# Reading a nanobody interface on enterobactin synthase component D

The starting design is a nanobody modelled with all three CDRs and part of its framework against the target, enterobactin synthase component D from Gammaproteobacteria. Nothing here was measured in a lab: the structures are predictions, and each effect is judged from the computed interface.

Target sequence: MSAIHASYGDVIKPLTQGLSNFFTAGKTVILSGFTGTCYHCRFDAAHYHDALFARYKTPLPATLSNATASRKAEFLAGRIAAHNAFIQLDLRPEIIGIGLRREPQWPPTVLGSISHHGDSAFCMMMPRPAQAPLVSPGIDVEKVISADDRALLSPSILSHEDLEFIHGNFVNIEYGFTVVFSAKEALFKALHPAVGRYFDFLDVKISSIHTERCELELRLVTNLSAQLLNAHTVTVYWRREINTVISWVLPSH

Starting nanobody: QVQLVESGGGLVQPGGSLRLSCAASRSIALMRYMGWYRQAPGKERESVASHDRSFRTDYADSVKGRFTISRDNAKNTVYLQMNSLKPEDTAVYYCTTIFRSRWFESWGQGTQVTVSS

Predicted starting complex, target first:
Amino acid sequence: MSAIHASYGDVIKPLTQGLSNFFTAGKTVILSGFTGTCYHCRFDAAHYHDALFARYKTPLPATLSNATASRKAEFLAGRIAAHNAFIQLDLRPEIIGIGLRREPQWPPTVLGSISHHGDSAFCMMMPRPAQAPLVSPGIDVEKVISADDRALLSPSILSHEDLEFIHGNFVNIEYGFTVVFSAKEALFKALHPAVGRYFDFLDVKISSIHTERCELELRLVTNLSAQLLNAHTVTVYWRREINTVISWVLPSH
Amino acid sequence: QVQLVESGGGLVQPGGSLRLSCAASRSIALMRYMGWYRQAPGKERESVASHDRSFRTDYADSVKGRFTISRDNAKNTVYLQMNSLKPEDTAVYYCTTIFRSRWFESWGQGTQVTVSS
């Protein structure tokens, strides 16, 4: 009964599979327009230990074997969020690999995106469509950036036109900056599967902002691939929390 | 993407101090994660200190209370202050960063620290 009305994943298992002193809380997060699921895992890095990888059936990558506890904890939390996202989709959880650039290597059954912030990890996930999308799901979560950090980051992240958009649309400039920064990060994750290489913040510019709907468009100002050409636009959605911004990109062909 | 250049290594007596610098070719404010690793002869590379701008700073147990990671955003430089040095701290020290959604790892070429007694 309640399972059908809550979500596909809620009926089969509780939202929080595997709670412990490390994995302290979890929930589904609603991302407007996204038909898959997003799972939010809270964790306590002070309770991290290497045996938790085995407990959560997640391989410890060789590239992390000598990393700090915090790096391992963050990675594991992201994989716990992914595990619960599989369950929410009523899919068998699978191991998510690591690419050469540390990006998640999604198995054939799903597409997704992972983001970390503080003691939180987020996994946006959907069943893999029959045709590979040009734009994949992408999520980013950012703490509102301080005025000092904004001043230092602005030349690397924003074009002059981007600055005009921010000043024209936001009263709180730090918040506006954080929205655009997070949007460019979410877009990077969304486009990277098709592009296959690094591209910079300044390879895209804002083409519109609609603060009443928490939507903006980013336009490519260069060719990134044979199919992602100059002037191509992608919509990015955001949501304001108390001191964070969550941004996401919906898949499209 | 990002070039990292370490400096400040050298020979020092036990109990002494050194400050390592890691100059970055791009703004370190972009870099969510900055770290120092070391590799002693015949051993695997191990993490010494790390700083994640949106999370926490960590130290290896063997260096807690003696080493401090810090950053100067204006100079695009990350530091490792090493106090109360011991012979077992002898190693090549590497600076590393991970940026842009934690996907792009860069490493410096390393700087030698030798603590002899």
């Amino acid at each position: 009964m309640s399972a059908i009305h809550a979500s596909y994943g809620d009926v089969i298992k509780p939202l929080t599979q595997g709670l412990s002193n490390f994995f302290t809380a979890g929930k589904t997060v609603i991302l407007s327009g996204f038909t898959g699921t997003c799972y939010h895992c809270r964790f306590d890095a002070a309770h991290y230990h290497d045996a938790l990888f085995a407990r959560y059936k997640t391989p410890l990558p060789a590239t992390l074997s000598n990393a700090t506890a915090s790096r391992k904890a963050e990675f594991l939390a992201g994989r716990i969020a992914a595990h619960n996202a599989f369950i929410q989709l009523d899919l068998r959880p699978e191991i998510i690999g690591i690419g050469l650039r540390r990006e998640p290597q999604w198995p054939p059954t799903v597409l997704g995106s992972i983001s970390h912030h503080g003691d939180s990890a987020f996994c946006m996930m959907m069943p893999r469509p029959a045709q590979a999308p040009l734009v994949s799901p992408g999520i980013d979560v950012e703490k509102v950036i301080s005025a000092d950090d904004r001043a230092l980051l602005s030349p690397s992240i924003l074009s002059h036109e981007d600055l005009e958009f921010i000043h024209g649309n936001f009263v709180n400039i730090e918040y506006g900056f954080t929205v655009v920064f997070s949007a460019k990060e979410a877009l990077f994750k969304a486009l990277h599967p098709a592009v296959g290489r690094y591209f910079d913040f300044l390879d895209v510019k804002i083409s519109s902002i609609h603060t009443e709907r928490c939507e903006l468009e980013l336009r490519l100002v260069t060719n990134l691939s044979a199919q992602l050409l100059n002037a191509h636009t992608v919509t990015v959605y955001w949501r304001r929390e108390i001191n964070t911004v969550i941004s996401w990109v919906l898949p499209s062909h | 993407q990002v070039q990292l250049v370490e400096s400040g290594g050298g020979l020092v007596q036990p109990g002494g101090s050194l400050r390592l610098s890691c100059a970055a070719s791009r703004s370190i404010a972009l870099m969510r994660y900055m770290g120092w690793y070391r590799q002693a002869p015949g051993k695997e590379r191990e993490s010494v200190a790390s700083h994640d701008r949106s999370f926490r700073t960590d130290y290896a147990d063997s260096v807690k209370g003696r080493f401090t990671i810090s950053r100067d955003n204006a100079k695009n430089t990350v530091y490792l202050q090493m106090n109360s040095l011991k012979p077992e701290d002898t190693a090549v020290y590497y600076c590393t960063t991970i940026f842009r959604s934690r996907w792009f790892e860069s490493w410096g070429q390393g700087t030698q620290v030798t603590v002899s007694s």

Residues are numbered sequentially along each chain, without an antibody numbering scheme.

The nanobody's CDR3 lies across the target's Glu185, Phe188, His192 and Tyr198 and reaches its Arg101 and Arg102. CDR2 sits by the target's Thr68, Ser70 and Glu74, while CDR1 touches its Leu153 and Ile157. The framework hydrogen-bonds to target Asn66. Each variant below is compared with the parent sequence, meaning the best design up to that point.

## CDR3 and the CDR2 face

The first variant combines Arg102Gly and Phe104Tyr in CDR3, and it ranks better than the starting design. Binder Phe104 already rests against the target's Arg101, Phe188 and Tyr198. Tyrosine keeps these contacts and adds hydrogen bonds to target Arg101, His192 and the Tyr198 backbone, so its hydroxyl seems to suit the polar rim of this aromatic patch.

Glycine at binder position 102 gives up a salt bridge to target Glu74, but the binder's Arg32 takes over that partner. The mutations arrive together, so neither can take sole credit. Both are carried forward.

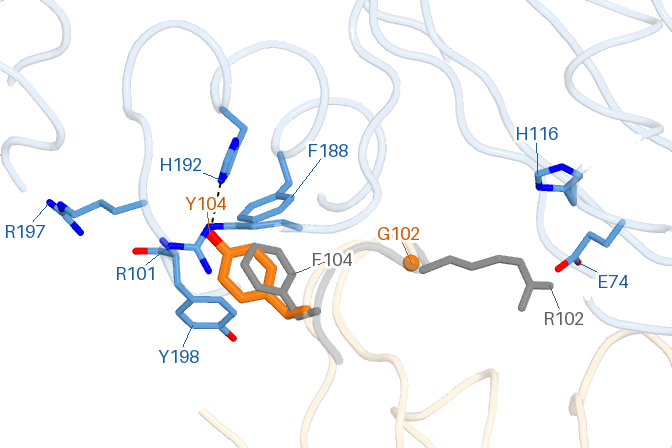
Phe104Tyr and Arg102Gly near target Glu74, Arg101, Phe188, His192 and Tyr198, with old side chains in gray, new ones in orange and target residues in blue. Each close-up shows one of several predicted models, with close polar atoms joined by dashes; the text counts only contacts that most of the models share.

Pairing Asp58Thr in CDR2 with Arg100Met in CDR3 is predicted to destabilize the complex severely. Binder Asp58 hydrogen-bonds to target Ser70 and the backbone of Ala69 and Ser70, whereas threonine finds no lasting contact. Binder Arg100 lies against the target's Phe188, Tyr198 and Phe201, forms a salt bridge with Glu185, and hydrogen-bonds to the Lys184 and Phe199 backbone. Methionine preserves only the nonpolar contacts. Either set of lost polar bonds could explain the drop, and the parent sequence stays.

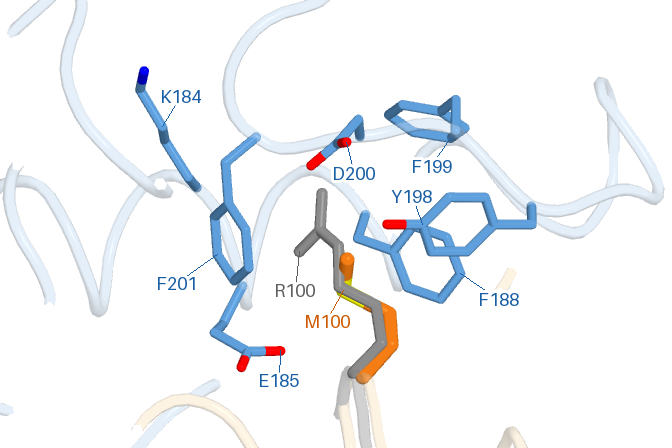
Arg100Met among target Lys184, Glu185, Phe188, Tyr198, Phe199 and Phe201.

Asp52Ile in CDR2, together with Ile98Glu in CDR3, outperforms the parent sequence in silico. Binder Asp52 sits close to target Glu74, putting two negative charges side by side. Isoleucine removes that repulsion and nestles against the target's Ser70, Arg71 and Glu74.

At binder position 98 the swap runs the other way: an isoleucine that merely leans on target Arg102 becomes a glutamate forming salt bridges with target Arg71 and Arg102. Better charge matching at both sites is a plausible explanation. Both mutations join the parent sequence.

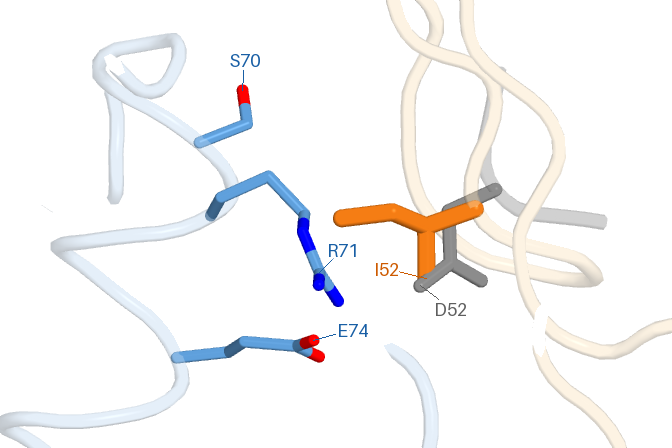
Asp52Ile beside target Ser70, Arg71 and Glu74.

At those same positions, Ile52Lys with Glu98Tyr ranks far worse. The binder's Lys52 gains a salt bridge to target Glu74 but loses isoleucine's close fit, and binder Arg32 loses its own bridge to Glu74. Binder Tyr98 still touches target Arg71 and Arg102 and hydrogen-bonds to the latter, but it cannot balance their charge. The new salt bridge may therefore just replace an existing one while others disappear. Neither mutation is kept.

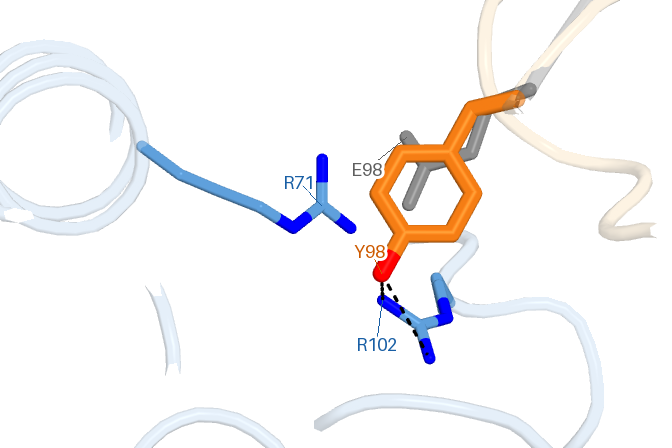
Glu98Tyr next to target Arg71 and Arg102.

Two CDR2 mutations, Ile52Arg and Phe55Gln, are expected to hurt badly. Like lysine, the binder's Arg52 pairs with target Glu74 at the cost of isoleucine's contacts, and again binder Ser50 lets go of target Thr68. Binder Phe55 covers the target's Phe43, Ala45, Gly118 and Asp119, while glutamine touches only Gly118. Lost packing at either site probably outweighs the charge pair, and the variant is dropped.

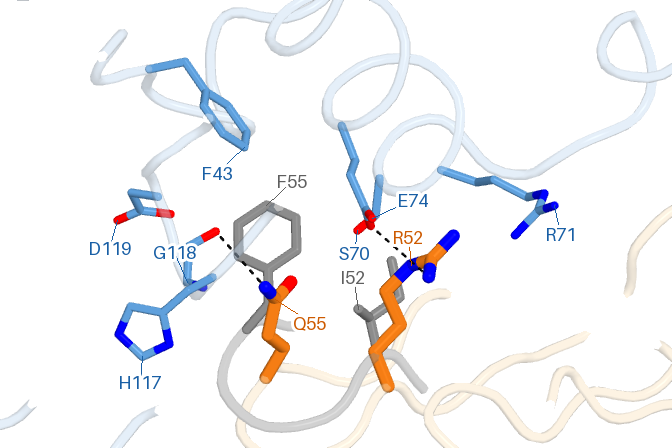
Phe55Gln and Ile52Arg near target Phe43, Ser70, Arg71, Glu74, Gly118 and Asp119.

## CDR1 and the charged and aromatic contacts of CDR3

Arg32His in CDR1 plus Glu105Trp in CDR3 underperforms in silico. Histidine relieves the like-charge approach of binder Arg32 to target Arg71, but reduces the salt bridge with target Glu74 to a hydrogen bond. Tryptophan lies against target Arg101 and Arg102, giving up binder Glu105's salt bridge with Arg102. This suggests that charge pairing is worth more here than added bulk, though the two effects cannot be separated. The parent sequence is unchanged.

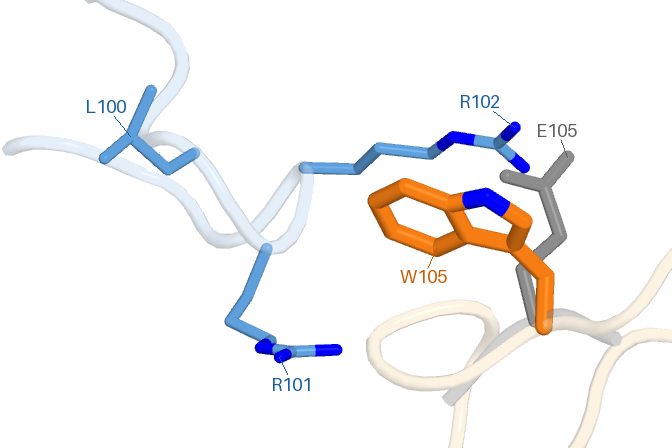
Glu105Trp alongside target Leu100, Arg101 and Arg102.

The variant carrying Leu30Ile in CDR1 and Arg100Trp in CDR3 ranks worse. Binder Ile30 still touches target Leu153 and Ile157 but no longer reaches Phe201. Binder Trp100 makes broad contact with the aromatic pocket and keeps a hydrogen bond to the target's Phe199 backbone. It lacks arginine's salt bridge to target Glu185 and its bond to the Lys184 backbone, so filling the pocket may not be enough. Both mutations are set aside.

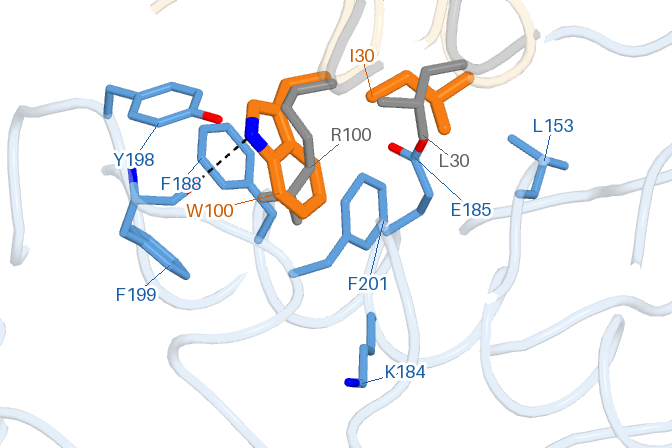
Arg100Trp and Leu30Ile near target Leu153, Glu185, Phe188, Tyr198, Phe199 and Phe201.

With Arg100Lys and Tyr104Asp, both in CDR3, the design ranks much worse. The binder's Lys100 keeps the positive charge, the aromatic neighbors and the bond to the target's Phe199 backbone, yet it engages neither Glu185 nor the Lys184 backbone. Arginine's flat guanidinium can bond in several directions, which lysine's smaller tip may be unable to match. Binder Asp104 forms a salt bridge with target Arg101 but abandons Phe188, His192 and Tyr198. This pair is also discarded.

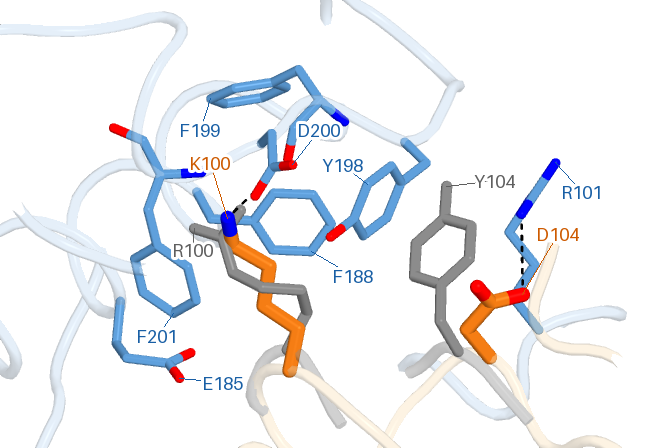
Arg100Lys and Tyr104Asp near target Arg101, Glu185, Phe188, Tyr198 and Phe201.

Combining Arg100Trp with Trp103Glu is predicted to destabilize the complex. Binder Trp100 again sits among the aromatic rings without a salt bridge, this time also without backbone hydrogen bonds. Binder Trp103 spans the target's Glu103, Pro104, Phe188, Lys189 and His192, and glutamate loses Phe188 and His192 from that set. The nearby binder Tyr104 also loses its Phe188 contact and its hydrogen bond to His192, hinting that the two rings support each other. The parent sequence stands.

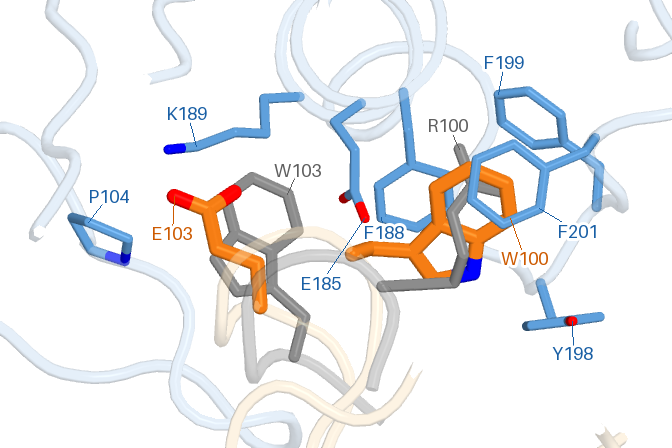
Arg100Trp and Trp103Glu near target Pro104, Glu185, Phe188, Lys189, Tyr198 and Phe201.

Arg100Asn with Trp103Asp underperforms by a wide margin in silico. The binder's Asn100 leaves the aromatic pocket and hydrogen-bonds to target Asp140, while its Asp103 only grazes target Arg101. Binder Phe99 also loses contact with target Tyr198, and binder Ser101 loses a hydrogen bond to Glu185. With two large side chains shortened, CDR3 appears to lose its seating, and the variant goes no further.

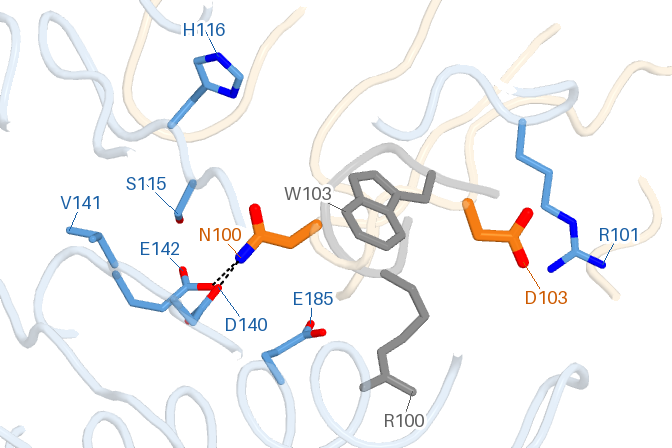
Arg100Asn and Trp103Asp, with the old binder laid onto the new pose, near target Arg101, His116, Asp140, Glu142 and Glu185.

## Around the Ser70 helix and the Tyr198 loop

Ser50Arg in CDR2 and Phe99Gln in CDR3 are together expected to hurt a great deal. Binder Ser50 hydrogen-bonds to target Thr68. Arginine instead reaches target Ser70 and Glu74, but also comes close to the positive Arg71. Meanwhile binder Arg32 loses its bridge to Glu74, and binder Tyr33 and Ile52 each lose a contact, which looks like crowding. Binder Gln99 trades ring contact with target Tyr198 for a hydrogen bond. Neither change is adopted.

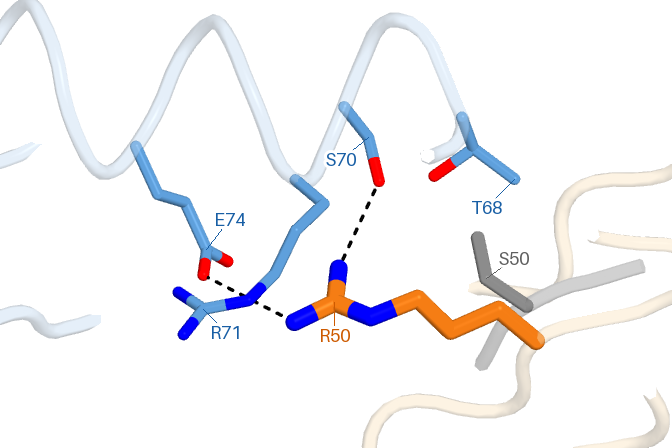
Ser50Arg beside target Thr68, Ser70, Arg71 and Glu74.

Arg56Lys in CDR2 with Glu105Asp in CDR3 ranks about level with the parent sequence. The binder's Lys56 rests against target Ala45 and Ser70 as arginine does, and its Asp105 keeps the salt bridge to target Arg102. With charges and partners preserved, the exact side chain seems to matter little at these sites. There is no gain, so the parent sequence is retained.

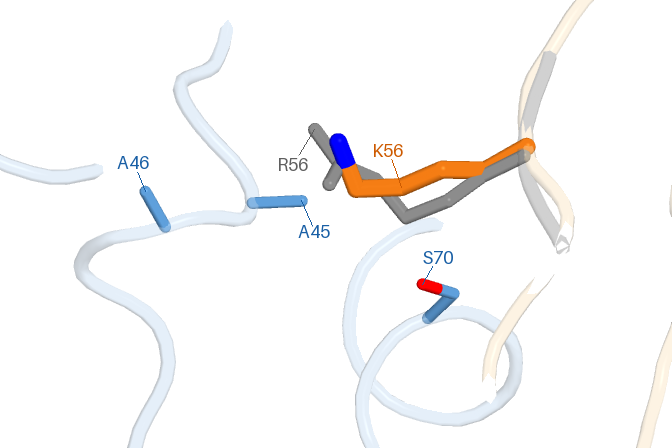
Arg56Lys near target Ala45, Ala46 and Ser70.

The CDR2 pair Ser54Ala and Asp58Val is predicted to destabilize the complex strongly. Binder Ser54 touches target Lys143, and alanine only brushes that area. Binder Val58 stays against target Thr68 and Ser70 but cannot make aspartate's hydrogen bonds. A carboxylate is well suited to accepting backbone hydrogen bonds at the start of a helix, as at target Ala69 and Ser70. Threonine loses those bonds too, which points to their value, although neither replacement is tested alone. The variant is not kept.

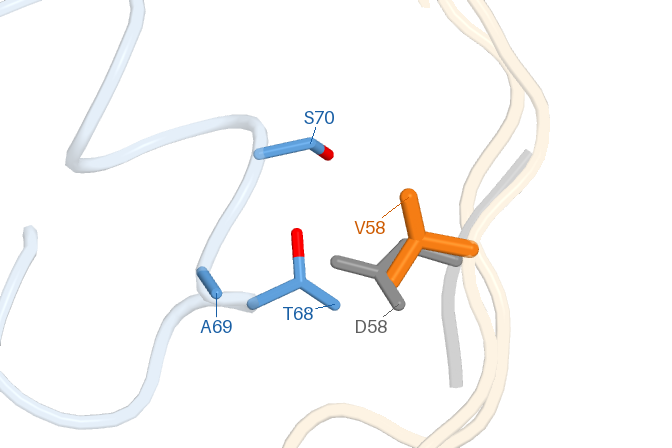
Asp58Val against target Thr68, Ala69 and Ser70.

Also in CDR2, Ile52Leu with Ser54Gly ranks worse. The binder's Leu52 touches the same target residues as isoleucine: Ser70, Arg71 and Glu74. Binder Gly54 loses the contact with target Lys143 and sits only loosely by Gly118. The contacts offer little explanation, though side-chain shape or extra loop flexibility could contribute. The parent sequence keeps Ile52 and Ser54.

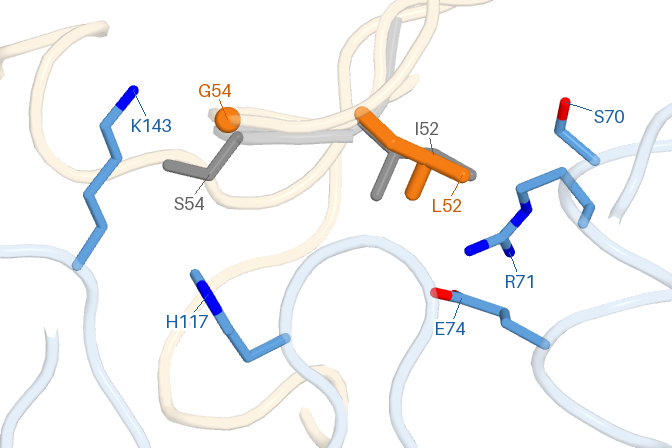
Ile52Leu and Ser54Gly near target Ser70, Arg71, Glu74, His117 and Lys143.

Phe55Ser in CDR2, combined with Tyr104Phe in CDR3, underperforms in silico. Binder Ser55 leaves the target's Phe43 and Ala45 patch and hardly reaches Gly118. Returning binder position 104 to phenylalanine keeps the ring against target Arg101, Phe188 and Tyr198 but removes tyrosine's hydrogen bonds. That fits a useful role for the hydroxyl, though the missing ring at position 55 could also account for the result. Neither mutation is carried forward.

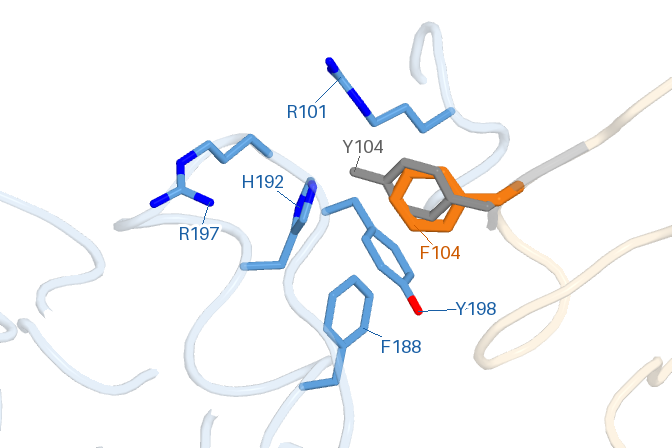
Tyr104Phe among target Arg101, Phe188, His192, Arg197 and Tyr198.

## The design as a whole

The best design is the third variant, carrying Asp52Ile, Ile98Glu, Arg102Gly and Phe104Tyr. It ranks far better than the starting nanobody, and its interface is predicted with confidence.

Final nanobody: QVQLVESGGGLVQPGGSLRLSCAASRSIALMRYMGWYRQAPGKERESVASHIRSFRTDYADSVKGRFTISRDNAKNTVYLQMNSLKPEDTAVYYCTTEFRSGWYESWGQGTQVTVSS

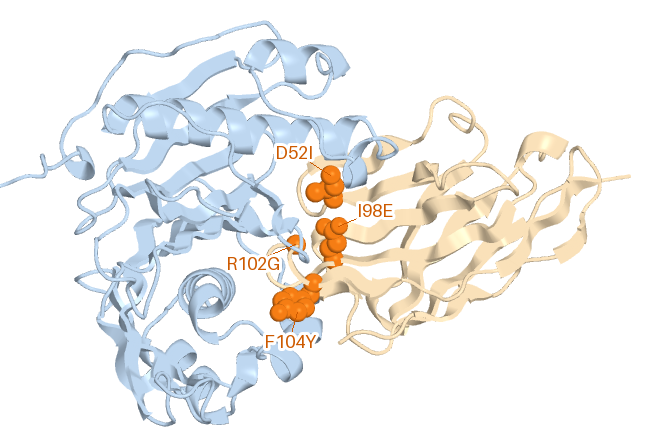
The whole final complex, with the target in pale blue, the binder in pale orange and the side chains that differ from the start as orange spheres.

## What this target wants from a binder

Since every variant changes two residues, these preferences are inferred from patterns.

In CDR3, the predictions favor arginine at binder position 100, where it combines aromatic contacts with backbone hydrogen bonds and a salt bridge to target Glu185. Every replacement tried loses that bridge and belongs to a worse-ranking variant. They also favor rings at binder positions 99, 103 and 104 around target Phe188, His192 and Tyr198, with tyrosine at 104. Acidic side chains suit binder position 98, facing target Arg71 and Arg102, and position 105, where glutamate or aspartate appears to serve. Glycine is accommodated at binder position 102.

In CDR2, the predictions favor serines at binder positions 50 and 54, isoleucine at 52, phenylalanine at 55 over target Phe43, and aspartate at 58 against the start of the target's Ser70 helix. Binder position 56 tolerates arginine or lysine. In CDR1, they favor keeping Leu30 on the target's hydrophobic patch and Arg32 paired with target Glu74.

The models argue against a charge of either sign at binder position 52, against adding long basic residues near target Glu74 once binder Arg32 pairs with it, and against trading well-seated rings for small or polar side chains, even when a new hydrogen bond or salt bridge appears.